User: The target is a bacterial MIP18 family-like domain-containing protein.

Target sequence: MSDNTNPLPQDDPGDLEAAVIDVLRSCYDPEIPVNIYDLGLIYEVRIDAGDQAYIRMTLTSPMCPVAESLPVEIETKIRDIAGISDVTVEVVWDPPWTPEMMSEDARLELNMF

Starting binder: SSRRERERREREEAYRLMREYLGLAEEWYSELKERGLVGEYEAEFRAHLDRMERVLEEFERDGRNAREFLYRAGAEYRAALLLYIRANR

Folding the sequences together gives this model.
Amino acid sequence: MSDNTNPLPQDDPGDLEAAVIDVLRSCYDPEIPVNIYDLGLIYEVRIDAGDQAYIRMTLTSPMCPVAESLPVEIETKIRDIAGISDVTVEVVWDPPWTPEMMSEDARLELNMF
Amino acid sequence: SSRRERERREREEAYRLMREYLGLAEEWYSELKERGLVGEYEAEFRAHLDRMERVLEEFERDGRNAREFLYRAGAEYRAALLLYIRANR
């Protein structure tokens, strides 16, 4: 593997999906120091028609401080991925997020067993 | 009309979600108490639970402004979540 840890997408849905997930791992809740992918906020990532990203996600609550800005940040960053023609970010509240949705690594990082 | 049906579904969904928030926060509180971790947070945690219960009671009496009620319950739920995280650290 080259020194480029984020290879250029080539319209392969698998490569584009990996690039989308990398973007999601760069986004954070301001009060919980874990990226939103490992926090368990992402319910679905899908590449439709080979180049259209769809993300279904939640937040820790409707009153989360980033409720208005985080979906926009995600959409903007994903739209900048070469090979992505369109982005849809859908925020849902059901099921509600719980700490059990965090990855094992995230729970260990927060000292939650 | 389809507008009225949509509004009824939104109220029912908001009520269900607020009840889920309260139930989850109650489980966190019970867990912390069982593990002896609630400590100094007990009064504050119970205050959030009490406020979520009050929001639900108010909503049951007047089902208008479901979004406002959901935001009120959600604010208490997030505050309880942050206490739960702090108590576990």

Reply: Every structure and outcome discussed here is a computational prediction, and none is a measurement.

User: The first round is L24→H, in the binder's first helix. How does it fare?

Reply: It comes out behind in the prediction. Leucine rests against the target's P96 and T98, whereas histidine meets P99 in a shifted pose. The binder's W28 and Y77 pick up contacts, but its R16 loses a salt bridge to target D94, and its E20 and Y21 leave target P96 and P62, respectively. The starting binder remains the working design.

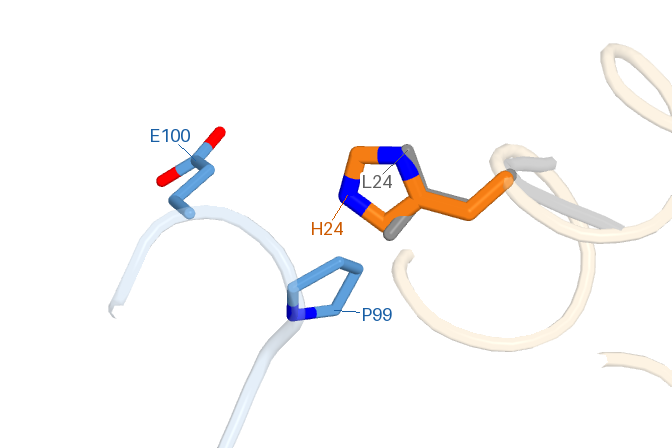
L24→H near target P99 and E100, with the old binder laid onto the new pose, the old side chain gray, the new one orange and target residues blue. Throughout, dashed lines are the polar contacts of just the one model drawn; the text counts only contacts that most of the models share.

User: What about Y77→R, in the third helix?

Reply: That is a predicted loss. Tyrosine lies against target S61 and hydrogen-bonds to the backbone of W97. Arginine bonds to the backbones of both T60 and W97, but the binder's A75 loses target M63, and its R78 trades contact with target P65 for added contact with E31. In this setting, the new bond may not repay the disturbance nearby.

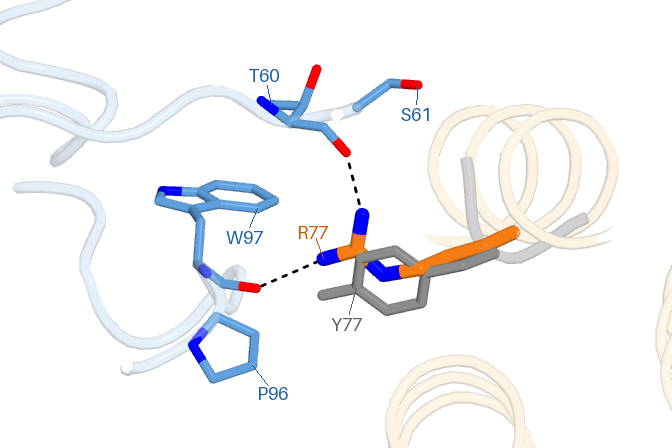
Y77→R with target T60, S61, P96 and W97.

User: Further along that helix, what does I85→W do?

Reply: It falls far behind in the prediction. Isoleucine sits against the target's hydrophobic I32 and M112, and with tryptophan the binder can no longer be placed reliably. The double ring is probably too bulky for this spot.

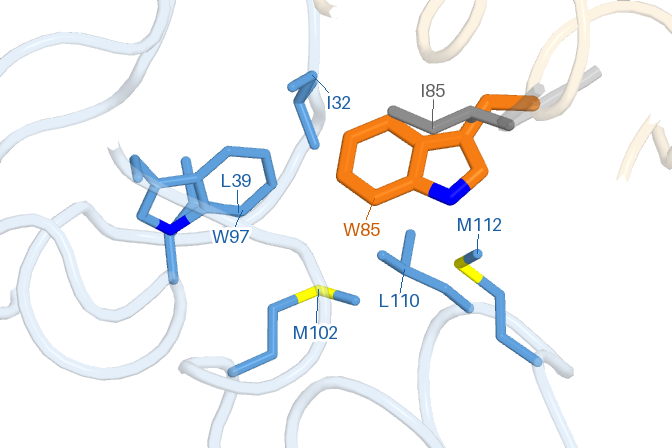
I85→W with target I32, L39, W97, M102, L110 and M112.

User: How does L24→K turn out?

Reply: The prediction shows a loss. Leucine's contacts with target P96 and T98 give way to an uncertain pose, so lysine's partners are unknown. A charged side chain plausibly suits the nonpolar proline ring less well.

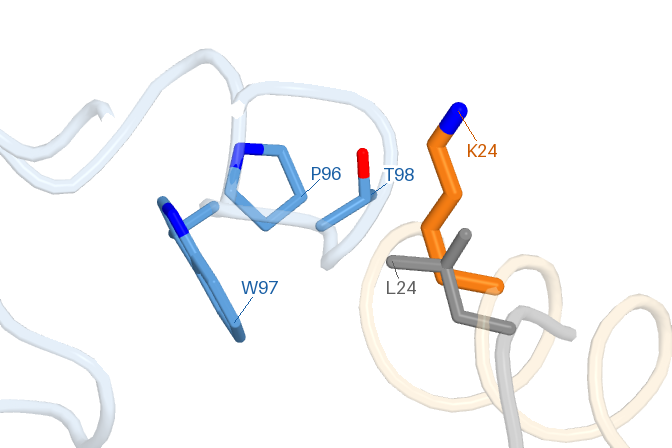
L24→K with target P96, W97 and T98.

User: And R78→E, in the third helix?

Reply: This mutation also comes out behind. Arginine forms salt bridges with the target's D29 and E31, hydrogen-bonds to T60 and touches C64 and P65. Glutamate exchanges all of that for contact and a hydrogen bond with S61. The likely trouble is a negative charge facing an acidic patch.

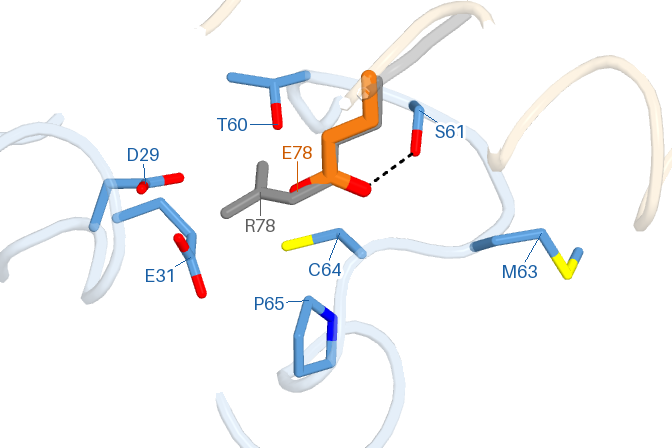
R78→E with target D29, E31, T60, S61, M63, C64 and P65.

User: What happens with L81→S, one turn along?

Reply: It brings a large predicted gain and enters the working design. Leucine touches target T60, W97 and P99, while serine keeps only P99. The binder's W28 gains target T98 and its R78 settles against target E31, although its Y77, R78 and L82 also give up contacts. These changes don't readily explain the gain, but leucine's shape may fit awkwardly here.

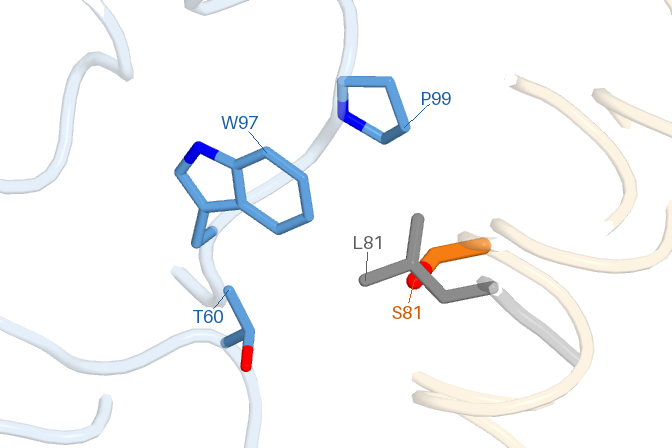
L81→S with target T60, W97 and P99.

User: With S81 in place, what does L24→H do?

Reply: It comes out about level, so leucine stays. Histidine keeps the contact with target T98 and gives up P96. The same mutation is a loss in the starting binder, which suggests that its cost depends on the rest of the interface.

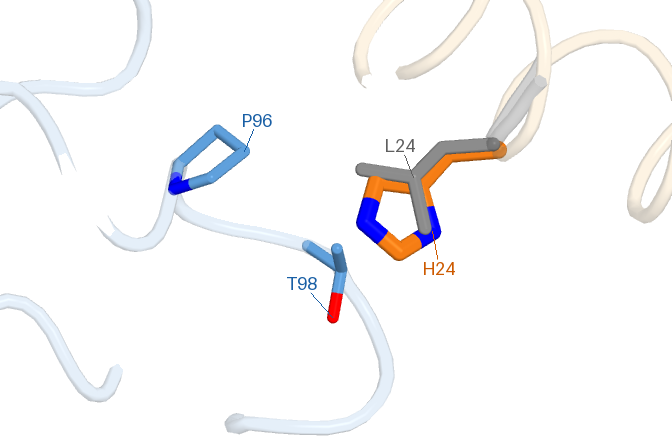
L24→H with target P96 and T98.

User: How about G74→S, in the third helix?

Reply: The prediction puts it behind the working design. Glycine only grazes target S61 and P62, and serine makes fuller contact with P62. Even a small side chain may keep the helix from sitting as close to this target loop as glycine allows.

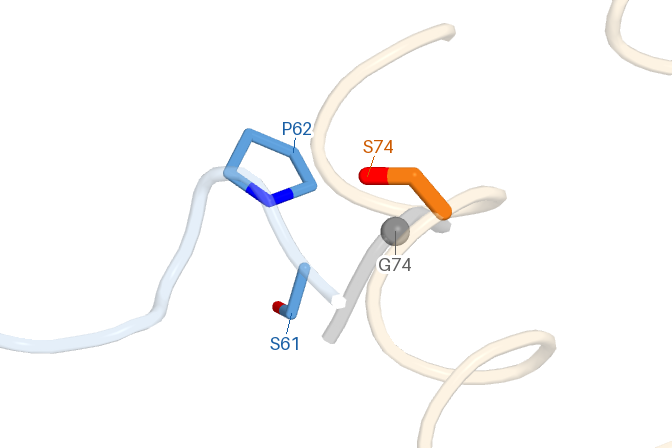
G74→S with target S61 and P62.

User: What comes of Y71→R, a turn earlier?

Reply: The predicted outcome is essentially unchanged, and tyrosine is kept. Either side chain lies against target M63, arginine presumably using the nonpolar part of its chain. The binder's L17, L24 and I85 lose contact with target P96, T98 and M112, respectively, at no clear overall cost.

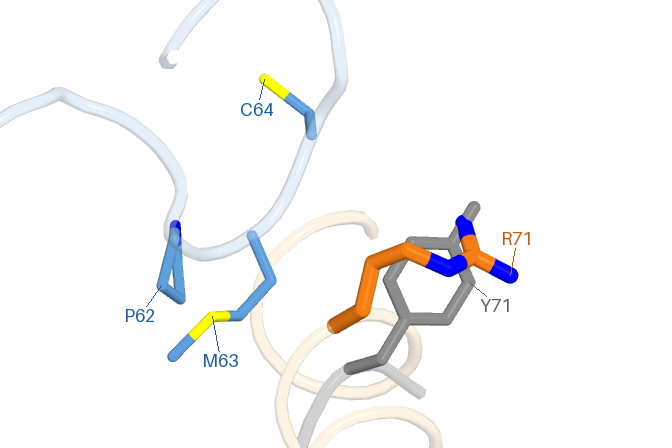
Y71→R with target P62, M63 and C64.

User: The next round is Y84→R, near the end of that helix. What is the result?

Reply: A predicted loss. Tyrosine rests on target P99, whereas arginine forms a salt bridge with E100. The binder's R89 also loses its hydrogen bond to the backbone of target L110, and its L17 leaves target P96. A charge pair that must compete with water may be worth less than an aromatic ring covering proline.

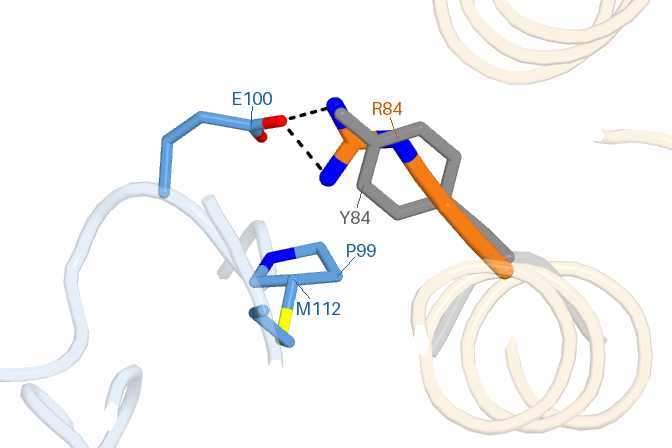
Y84→R with target P99, E100 and M112.

User: What does S81→I give?

Reply: It comes out ahead in the prediction, so the working design now carries I81. Serine's contact with target P99 is replaced by contacts with T60 and W97. The binder's G74 regains a backbone hydrogen bond to target S61 and its L82 touches target E31 again, while its I85 loses target P99 and M102. Isoleucine and leucine are the same size, so shape seems to matter: branching nearer the backbone may fill this space more comfortably.

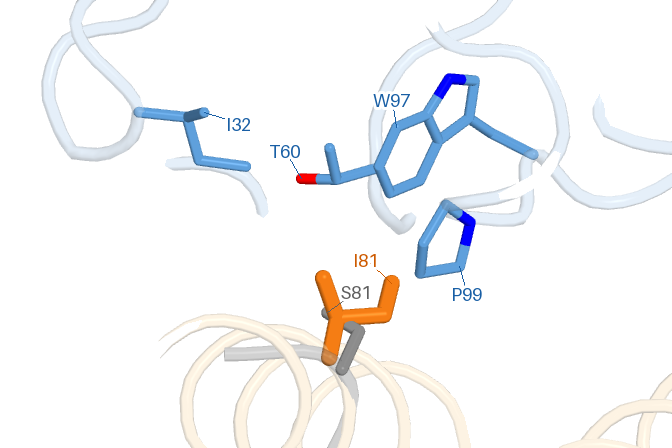
S81→I with target I32, T60, W97 and P99.

User: And G23→A, in the first helix?

Reply: The prediction is about even, and glycine stays. Neither residue makes lasting contact with the target. Alanine generally favors a helix more than glycine does, but no benefit shows here.

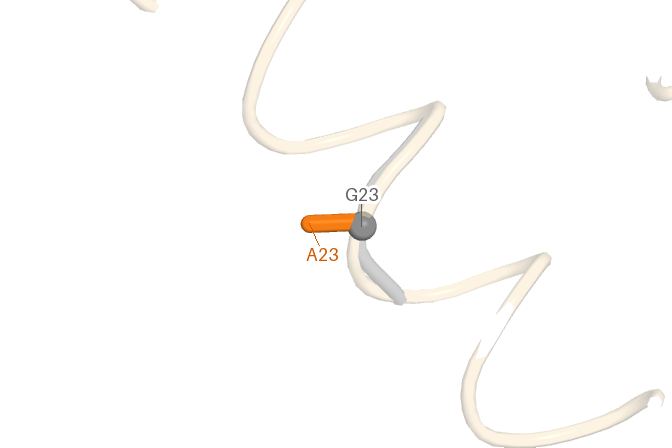
G23→A, with no target residue near enough to draw.

User: How does A47→E do, in the second helix?

Reply: It makes no appreciable predicted difference and is not carried forward. Neither alanine nor glutamate engages the target consistently, which probably explains why the added charge matters so little.

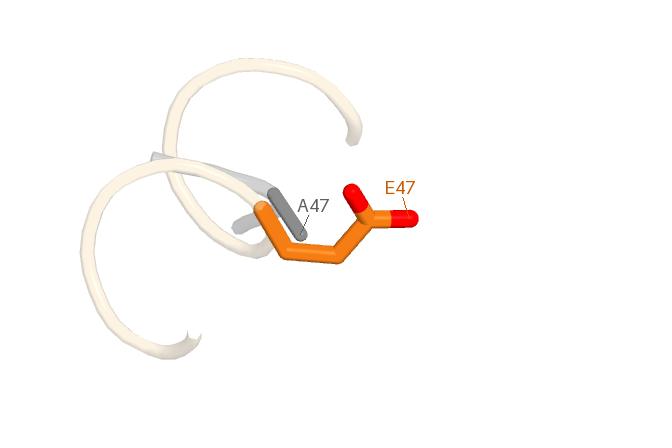
A47→E, with no target residue within drawing range.

User: Back in the first helix, what about L17→Y?

Reply: That lands behind in the prediction. Leucine touches both W93 and P96 of the target, and tyrosine keeps only W93. Contacts with target S61, P62 and M63 also rearrange, with the binder's Y21 and R78 gaining and its Y71 and A75 losing. The long, flat ring may fit between tryptophan and proline less neatly.

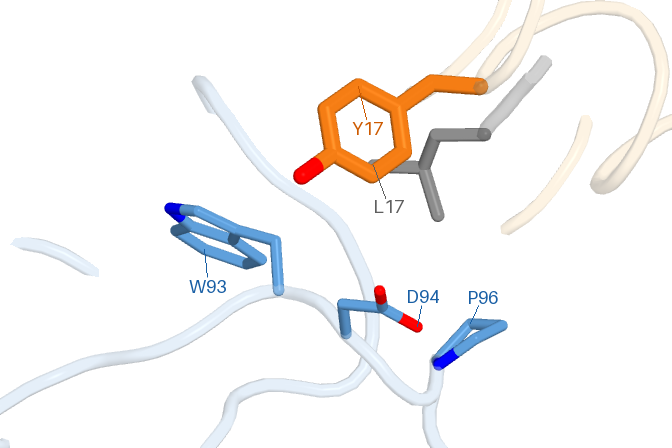
L17→Y with target W93, D94 and P96.

User: With I81 in the working design, how does Y77→R fare?

Reply: It is a predicted gain, and R77 joins I81. Tyrosine here touches target P96 and hydrogen-bonds to the backbone of W97, while arginine bonds to the backbones of T60 and W97. The binder's Y21 gains target P62, its R67 gains target M63, and its E13 no longer sits near the similarly charged target D94, though its L17 and W28 lose contacts. Arginine reaches the same backbone partners in the second round, where it falls behind. The reversal plausibly reflects how the neighboring residue 81 seats the helix.

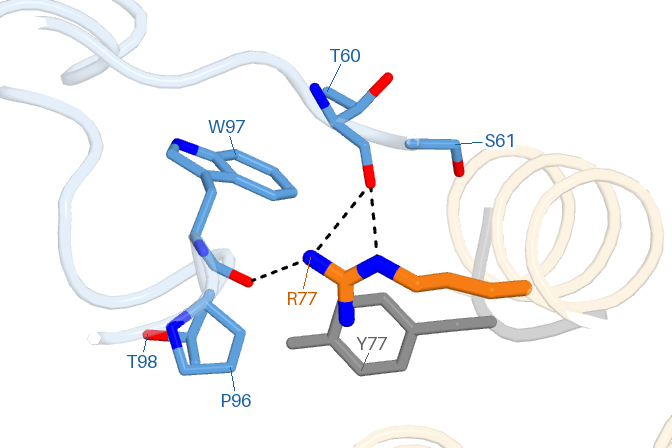
Y77→R with target T60, S61, P96, W97 and T98.

User: What happens with L70→Y, in the third helix?

Reply: The predicted loss is large. Leucine only brushes target P62 and M63, while tyrosine presses against P62, and the binder's R78 adds contact with target S61. The contacts alone don't account for this result, although extra bulk could crowd the target loop.

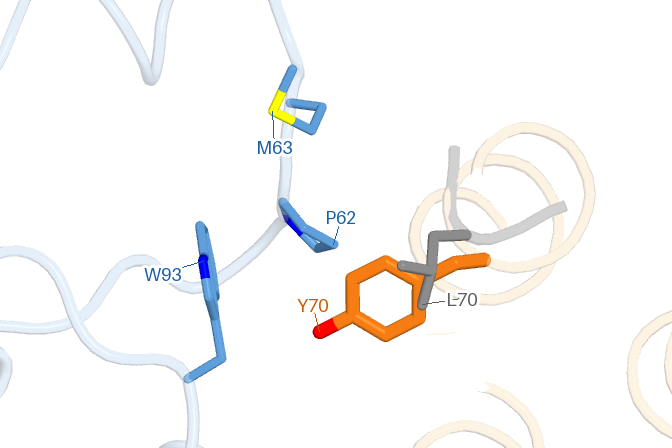
L70→Y with target P62, M63 and W93.

User: And I85→Y?

Reply: It comes out far behind in the prediction. Isoleucine nestles among target I32, L110 and M112, and tyrosine leaves no dependable pose. Tryptophan does the same, so this hydrophobic site appears to lack room for a large aromatic ring.

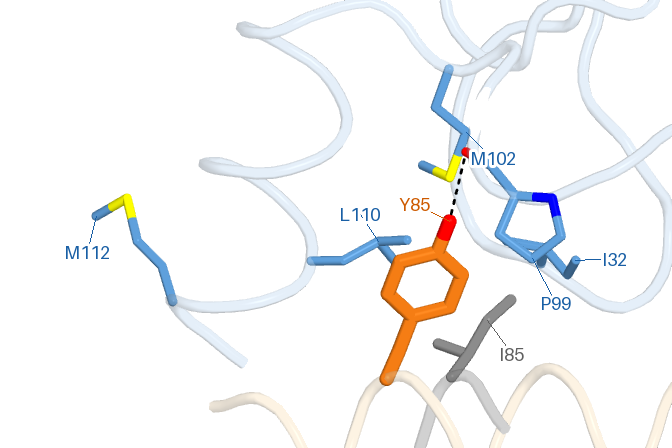
I85→Y with target I32, P99, M102, L110 and M112.

User: What does E20→Y do, in the first helix?

Reply: It produces a large predicted loss. Glutamate touches target P96 and lies near the negatively charged D94. Tyrosine keeps the P96 contact and removes that apparent repulsion, so the contacts leave the outcome unexplained.

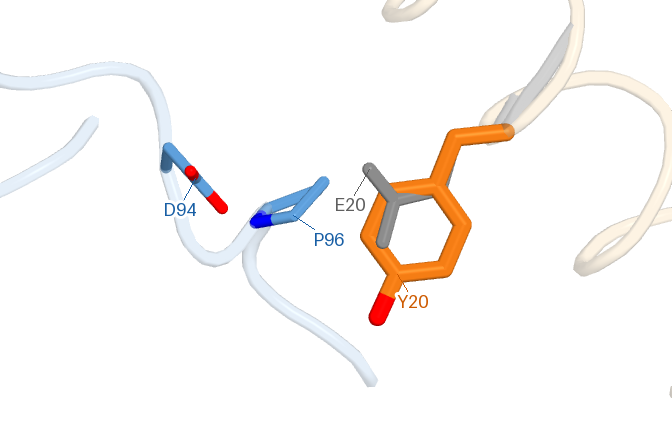
E20→Y with target D94 and P96.

User: Which design is best overall?

Reply: The working design with Y77→R and L81→I, the latter reached by way of serine. It comes out far ahead of the starting binder in the prediction, and its interface is modelled with confidence.

Final binder: SSRRERERREREEAYRLMREYLGLAEEWYSELKERGLVGEYEAEFRAHLDRMERVLEEFERDGRNAREFLYRAGAERRAAILLYIRANR

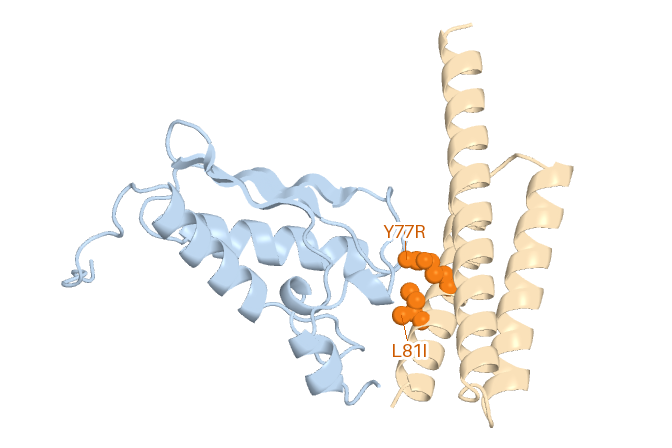
The whole final complex, with the target pale blue, the binder pale orange and the side chains that differ from the start as orange spheres.

User: What does this target want from a binder?

Reply: The predictions favor a third helix that combines arginines with closely fitted hydrophobic residues. The binder's R78 pairs with the target's acidic D29 and E31. Its R77 bonds to the target backbone at T60 and W97, an advantage alongside I81 but not L81. Isoleucine is favored at binder position 81, against target T60 and W97, and at 85, against target I32, L110 and M112. The binder's G74 lets the backbone approach target S61, and its Y84 covers target P99.

The first helix supports this in the modelled complex, with R16 forming a salt bridge to target D94, and Y21, L24 and W28 laying nonpolar surface over the target's P62, P96 and P99. The predictions also favor keeping the binder's L17 and E20 over tyrosine, though the reason for E20 is unclear.

On the binder, they argue against large aromatics at 85, tyrosine at 70, serine at 74, a negative charge at 78, and a positive charge in place of L24 or Y84. Fit appears to count for more than added contact, and a mutation's predicted value can reverse when a neighbor changes.